Side-chain swaps in an antibody Fv against a spectrin PH domain

The target is the PH domain of human spectrin beta chain, non-erythrocytic 2: QEQMEGMLCRKQEMEAFGKKAANRSWQNVYCVLRRGSLGFYKDAKAASAGVPYHGEVPVSLARAQGSVAFDYRKRKHVFKLGLQDGKEYLFQAKDEAEMSSWLRVVNAAIA

The starting binder is an antibody Fv: VH: QVQLVQSGAEVKKPGASVKVSCKGSGYTSLYFYIHWVRQAPGQRLEWIGEIIPYNGRPKYNQKFKGRVTLTVDISASTAYMELSSLRSEDTAVYYCARDSDSMGIAITMAIWGQGTLVTVSS VL: DVVMTQSPLSLPVTPGEPASISCRSSQSLDDDGDETALNWYLQKPGQSPQLLIYGVSNRLSGVPDRFSGSGSGTDFTLKISRVEAEDVGVYYCMQDTFDPETFGQGTKVEIK

The site centers on a basic target loop running from Phe70 to His77, with Trp26, strand residues Val68 and Gln92, and helix residues Glu96 and Met99 around it. Binder residues are marked heavy or light, and unmarked residues are the target's. Numbering is sequential along each chain and follows no antibody scheme. All structures and outcomes here are computed, and none of these binders has been made or tested. Each candidate is built on and compared with the working design, the best one so far.

1. What does light D96Y do in CDR-L3? It is predicted to be deleterious. Light Asp96 forms a salt bridge with Arg73, whereas the tyrosine version cannot be placed reliably on the target. A bulky ring may fit poorly here, but there are no dependable new contacts to confirm this. The starting design stays.

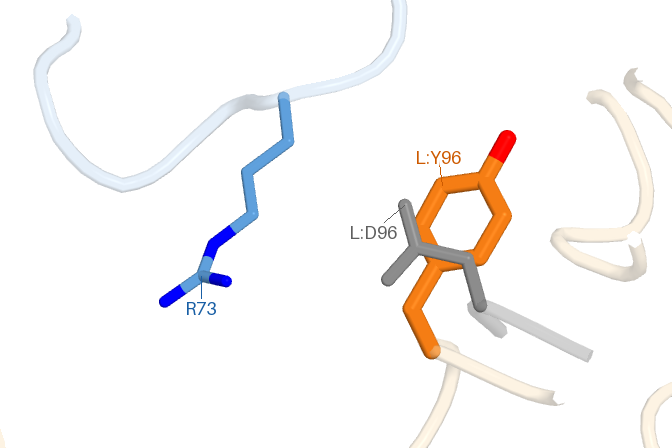
Light D96Y beside Arg73, with the old side chain in gray, the new one in orange and the target in blue. Dashes in these pictures mark polar contacts in a single prediction; the discussion ignores those that don't recur across predictions.

2. How does heavy D99E, in CDR-H3, fare? The prediction is beneficial. Heavy Asp99 has no consistent contact with the target, while glutamate lies against Lys76 and forms a salt bridge with it. The extra methylene probably supplies the reach that aspartate lacks. The swap joins the working design.

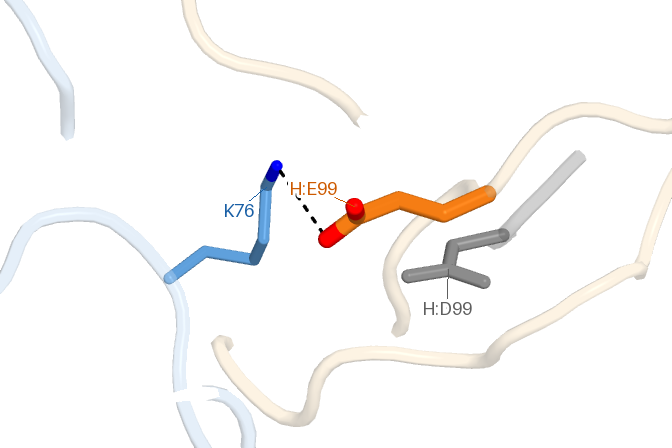
Heavy D99E with the target's Lys76.

3. What happens when heavy Y31D is paired with heavy G104P? Together they are predicted to be neutral. In CDR-H1, heavy Tyr31 covers Val68, Phe70, Glu96 and Met99, and its backbone bonds to Lys76. Aspartate still touches the two helix residues but hydrogen-bonds to His77 instead. In CDR-H3, proline keeps the backbone bond of heavy Gly104 to Gln92 and rests on Arg75, but, lacking an amide hydrogen, may be unable to keep the backbone bond to Lys76, which disappears. Gains and losses may cancel, and neither swap is kept.

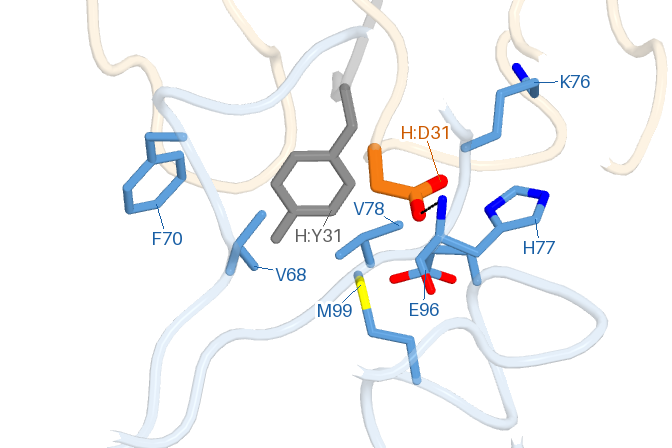
Heavy Y31D among Val68, Phe70, Lys76, His77, Glu96 and Met99.

4. What about heavy G104N with light E101Y? This candidate is probably deleterious, by the prediction. Heavy Asn104 bonds to Gln92 but lacks the glycine's backbone bond to Lys76, and light Tyr101 replaces a salt bridge to Arg73 with a hydrogen bond. The binder also moves, breaking the bridge from heavy Glu99 to Lys76 and bringing positively charged heavy Arg98 near that lysine. Neither swap can be blamed alone, and the pair is set aside.

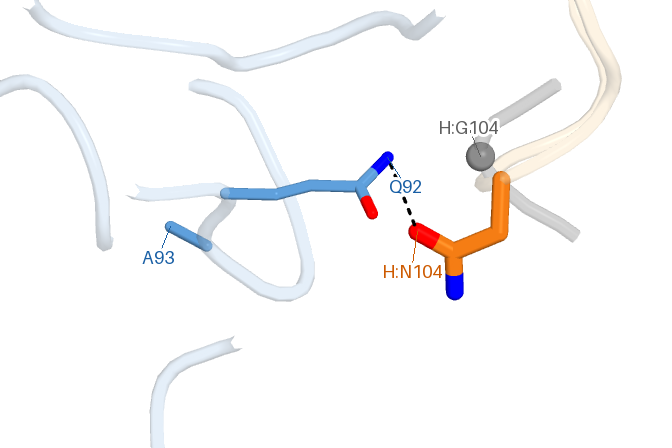
Heavy G104N next to Gln92 and Ala93.

5. Does heavy P58T, in CDR-H2, change anything? Its predicted effect is neutral. Neither proline nor threonine holds a contact with the target. Other contacts adjust, including a new salt bridge from heavy Arg57 to Asp71, but bring no net gain, so proline stays.

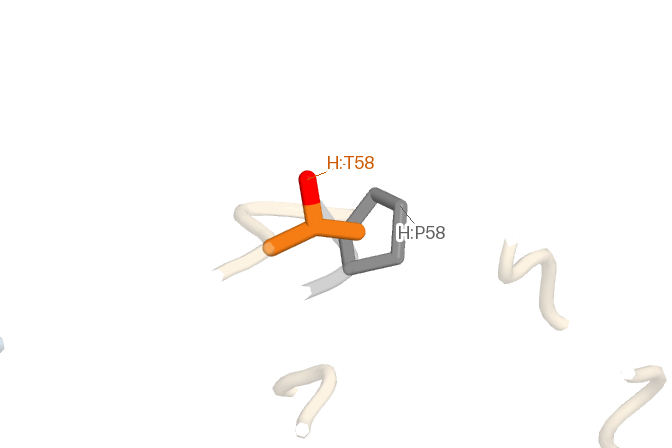
Heavy P58T, with no target residue near enough to be drawn.

6. How do heavy S29G and heavy K59E do together? They are predicted to be deleterious. Glycine removes the hydroxyl of heavy Ser29 and its hydrogen bond to Glu96. Glutamate removes the positive charge that heavy Lys59 holds near Arg73, yet finds no lasting partner. Heavy Tyr33 also loses its bond to the Phe70 backbone. The lost bonds may outweigh any relief of repulsion, and both swaps are dropped.

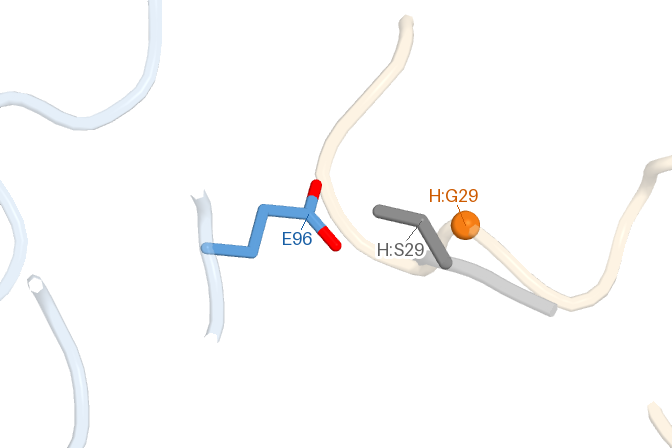
Heavy S29G beside Glu96.

7. What comes of heavy E99Y plus light D96Q? The computed result is neutral. Heavy Tyr99 gives up the salt bridge but still lies against Lys76. Light Asp96 only grazes Arg73 in the working design, and glutamine does the same. The binder repositions, and new backbone bonds from heavy Ser100 and heavy Asp101 to Lys76 may offset the missing bridge. The working design is unchanged.

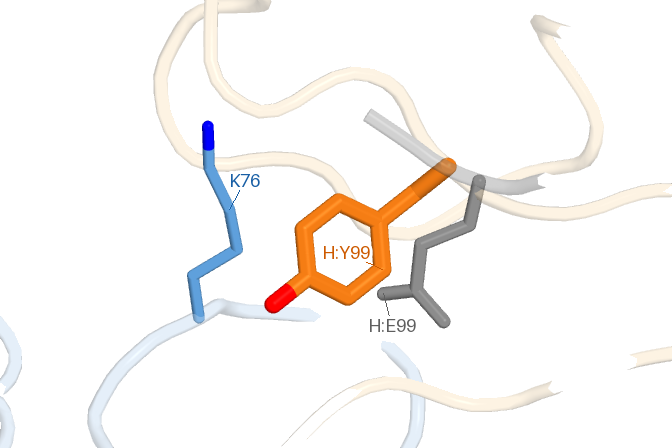
Heavy E99Y with Lys76.

8. What is the effect of heavy I52F in CDR-H2? The swap is predicted to be deleterious. Both isoleucine and phenylalanine sit against Phe70, so the ring gains no new partner. Elsewhere, light Asp99 gains a salt bridge to Arg73 and light Glu35 loses its backbone bond to Lys74. These contacts do not clearly explain the result. Isoleucine stays.

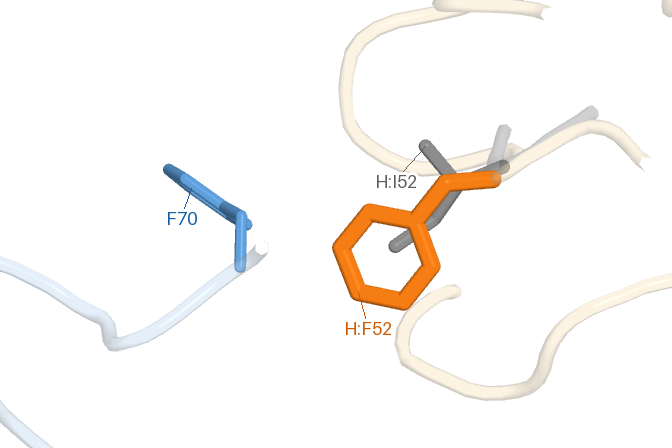
Heavy I52F next to Phe70.

9. Where do heavy A106T and light E101Y lead? They are predicted to be strongly beneficial. Heavy Ala106, in CDR-H3, already lies along the basic loop and pairs with Lys74 backbone to backbone. Threonine keeps that pairing and adds hydrogen bonds to the backbone of Arg73, Lys74 and Arg75. Light Tyr101 gives up the glutamate's salt bridge and only brushes Arg73, but heavy Glu99 now bridges to that arginine. A small hydroxyl-bearing side chain plausibly suits the loop's exposed backbone, though neither swap is tried alone. Both enter the working design.

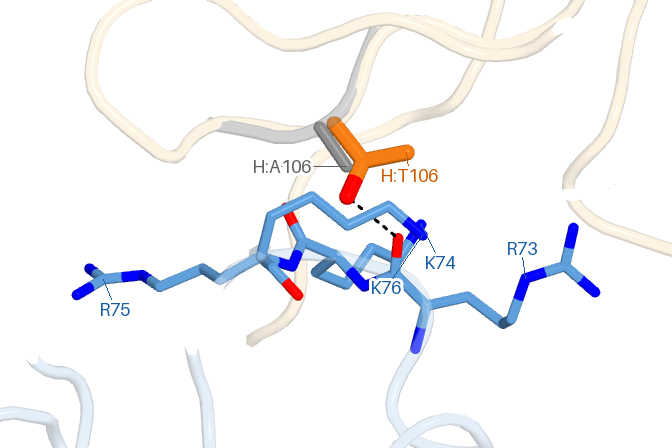
Heavy A106T along Arg73, Lys74, Arg75 and Lys76.

10. Does heavy F32W, in CDR-H1, make a difference? It is predicted to be neutral. Heavy Phe32 touches Lys76, and the larger tryptophan reaches His77 as well, while heavy Tyr33 regains its bond to the Phe70 backbone. There seems to be room for the ring, but the added contacts bring no clear gain and the swap is not kept.

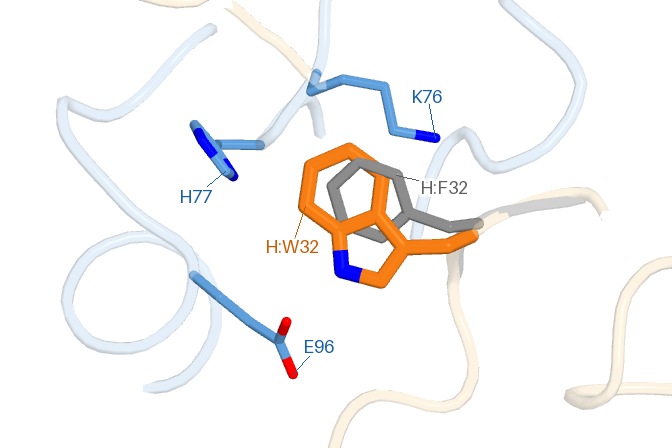
Heavy F32W near Lys76, His77 and Glu96.

11. How does heavy G104D turn out? The prediction is strongly deleterious. Aspartate preserves the glycine's backbone bonds to Lys76 and Gln92, so the local contacts do not explain the drop. Heavy Tyr31, however, loses its hold on Lys76, Glu96 and Met99, which suggests that accommodating the carboxylate disturbs the neighboring loop. Glycine remains.

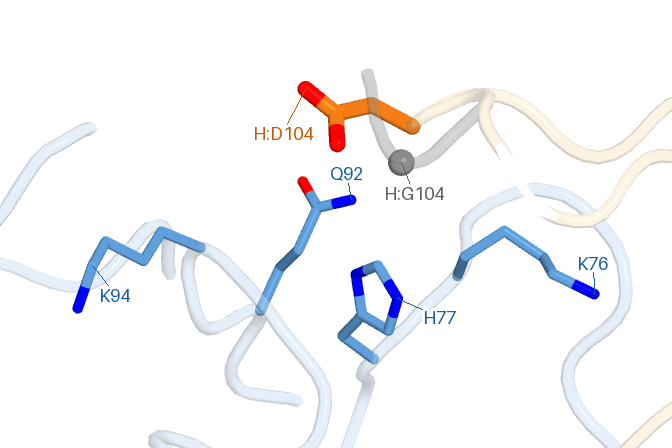
Heavy G104D among Lys76, His77, Gln92 and Lys94.

12. What does heavy Y31D do on its own? It is predicted to be strongly deleterious. The backbone bond to Lys76 survives, but the ring's packing against Val68, Glu96 and Met99 is gone, and a negative charge now sits near Glu96. Lost packing and repulsion are the likely costs. In candidate 3, with different residues around it, this aspartate bonds to His77 and still touches the helix, which may explain the milder outcome there. Tyrosine is retained.

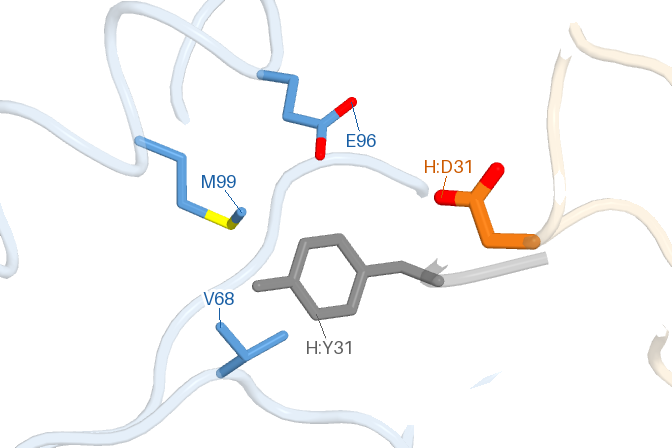
Heavy Y31D with Val68, Glu96 and Met99.

13. What if heavy E99D restores the starting residue? The computed effect is strongly deleterious. Heavy Glu99 now bridges to both Arg73 and Lys76, while aspartate holds neither. A new bridge from heavy Asp101 to Lys76 apparently fails to compensate. Since the charge is unchanged, reach again seems to be what matters, and glutamate stays.

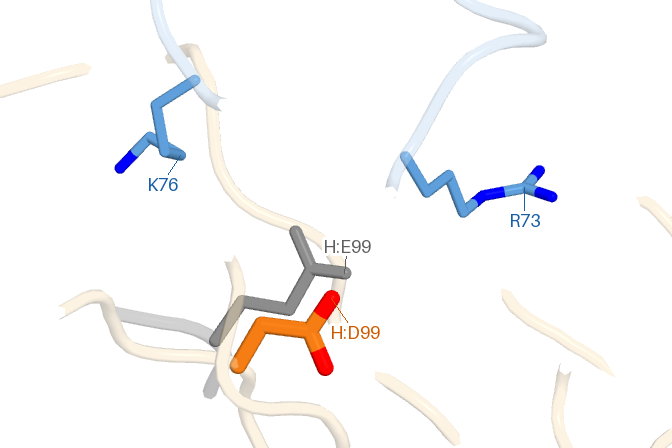
Heavy E99D with Arg73 and Lys76.

14. How does light E35W, in CDR-L1, fare? It is predicted to be slightly beneficial. Light Glu35 bonds to Lys74 only through its backbone. Tryptophan keeps that bond, adds one to the lysine's backbone and lies against the residue, while light Asp34 gains a salt bridge to Arg75. The glutamate has no salt bridge to lose, so a broad ring probably makes somewhat better use of the position. The swap is kept.

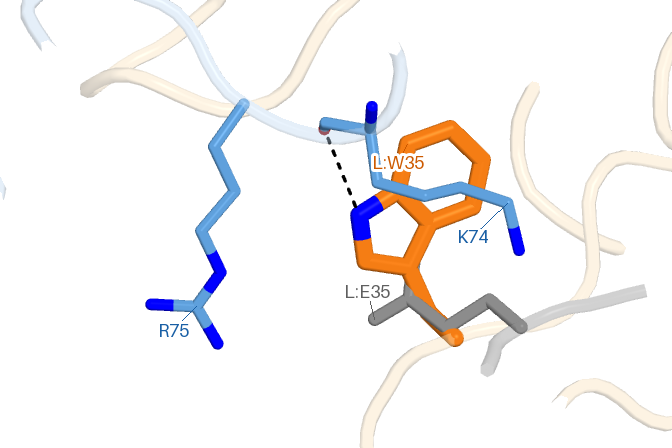
Light E35W beside Lys74 and Arg75.

The best design is candidate 14, which carries heavy D99E, heavy A106T, light E35W and light E101Y. It is predicted to be far better than the start, and its interface is modelled with confidence. Its sequence is: VH: QVQLVQSGAEVKKPGASVKVSCKGSGYTSLYFYIHWVRQAPGQRLEWIGEIIPYNGRPKYNQKFKGRVTLTVDISASTAYMELSSLRSEDTAVYYCARESDSMGITITMAIWGQGTLVTVSS VL: DVVMTQSPLSLPVTPGEPASISCRSSQSLDDDGDWTALNWYLQKPGQSPQLLIYGVSNRLSGVPDRFSGSGSGTDFTLKISRVEAEDVGVYYCMQDTFDPYTFGQGTKVEIK

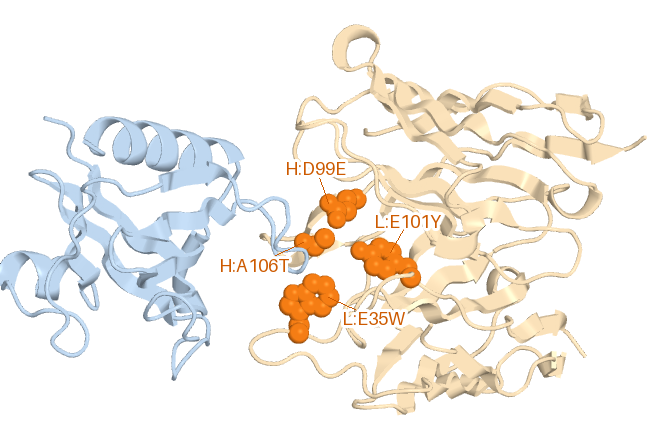
The final complex, with the target in pale blue, the binder in pale orange and the side chains that differ from the start as orange spheres.

What does this target want from a binder? The predictions favor acids that reach the basic loop, combined with hydrogen bonds to its backbone. Heavy position 99 favors a long side chain, and glutamate there engages both Arg73 and Lys76. Heavy Glu50, light Asp31 and light Asp34 supply further salt bridges. Heavy Thr106, introduced together with light Tyr101, bonds along the loop's backbone, as does heavy Gly104, and light Trp35 adds a little at Lys74. Beside the loop, the predictions favor an aromatic ring at heavy position 31, over Val68 and Met99, and isoleucine rather than phenylalanine at heavy position 52, against Phe70.

They argue against adding acids merely because the loop is basic: aspartate introduced alone at heavy position 31 or 104 is very costly, as is shortening heavy Glu99. Tyrosine at light position 96 is also disfavored, and the bond from heavy Ser29 to Glu96 may be worth preserving, although that evidence comes from a paired swap.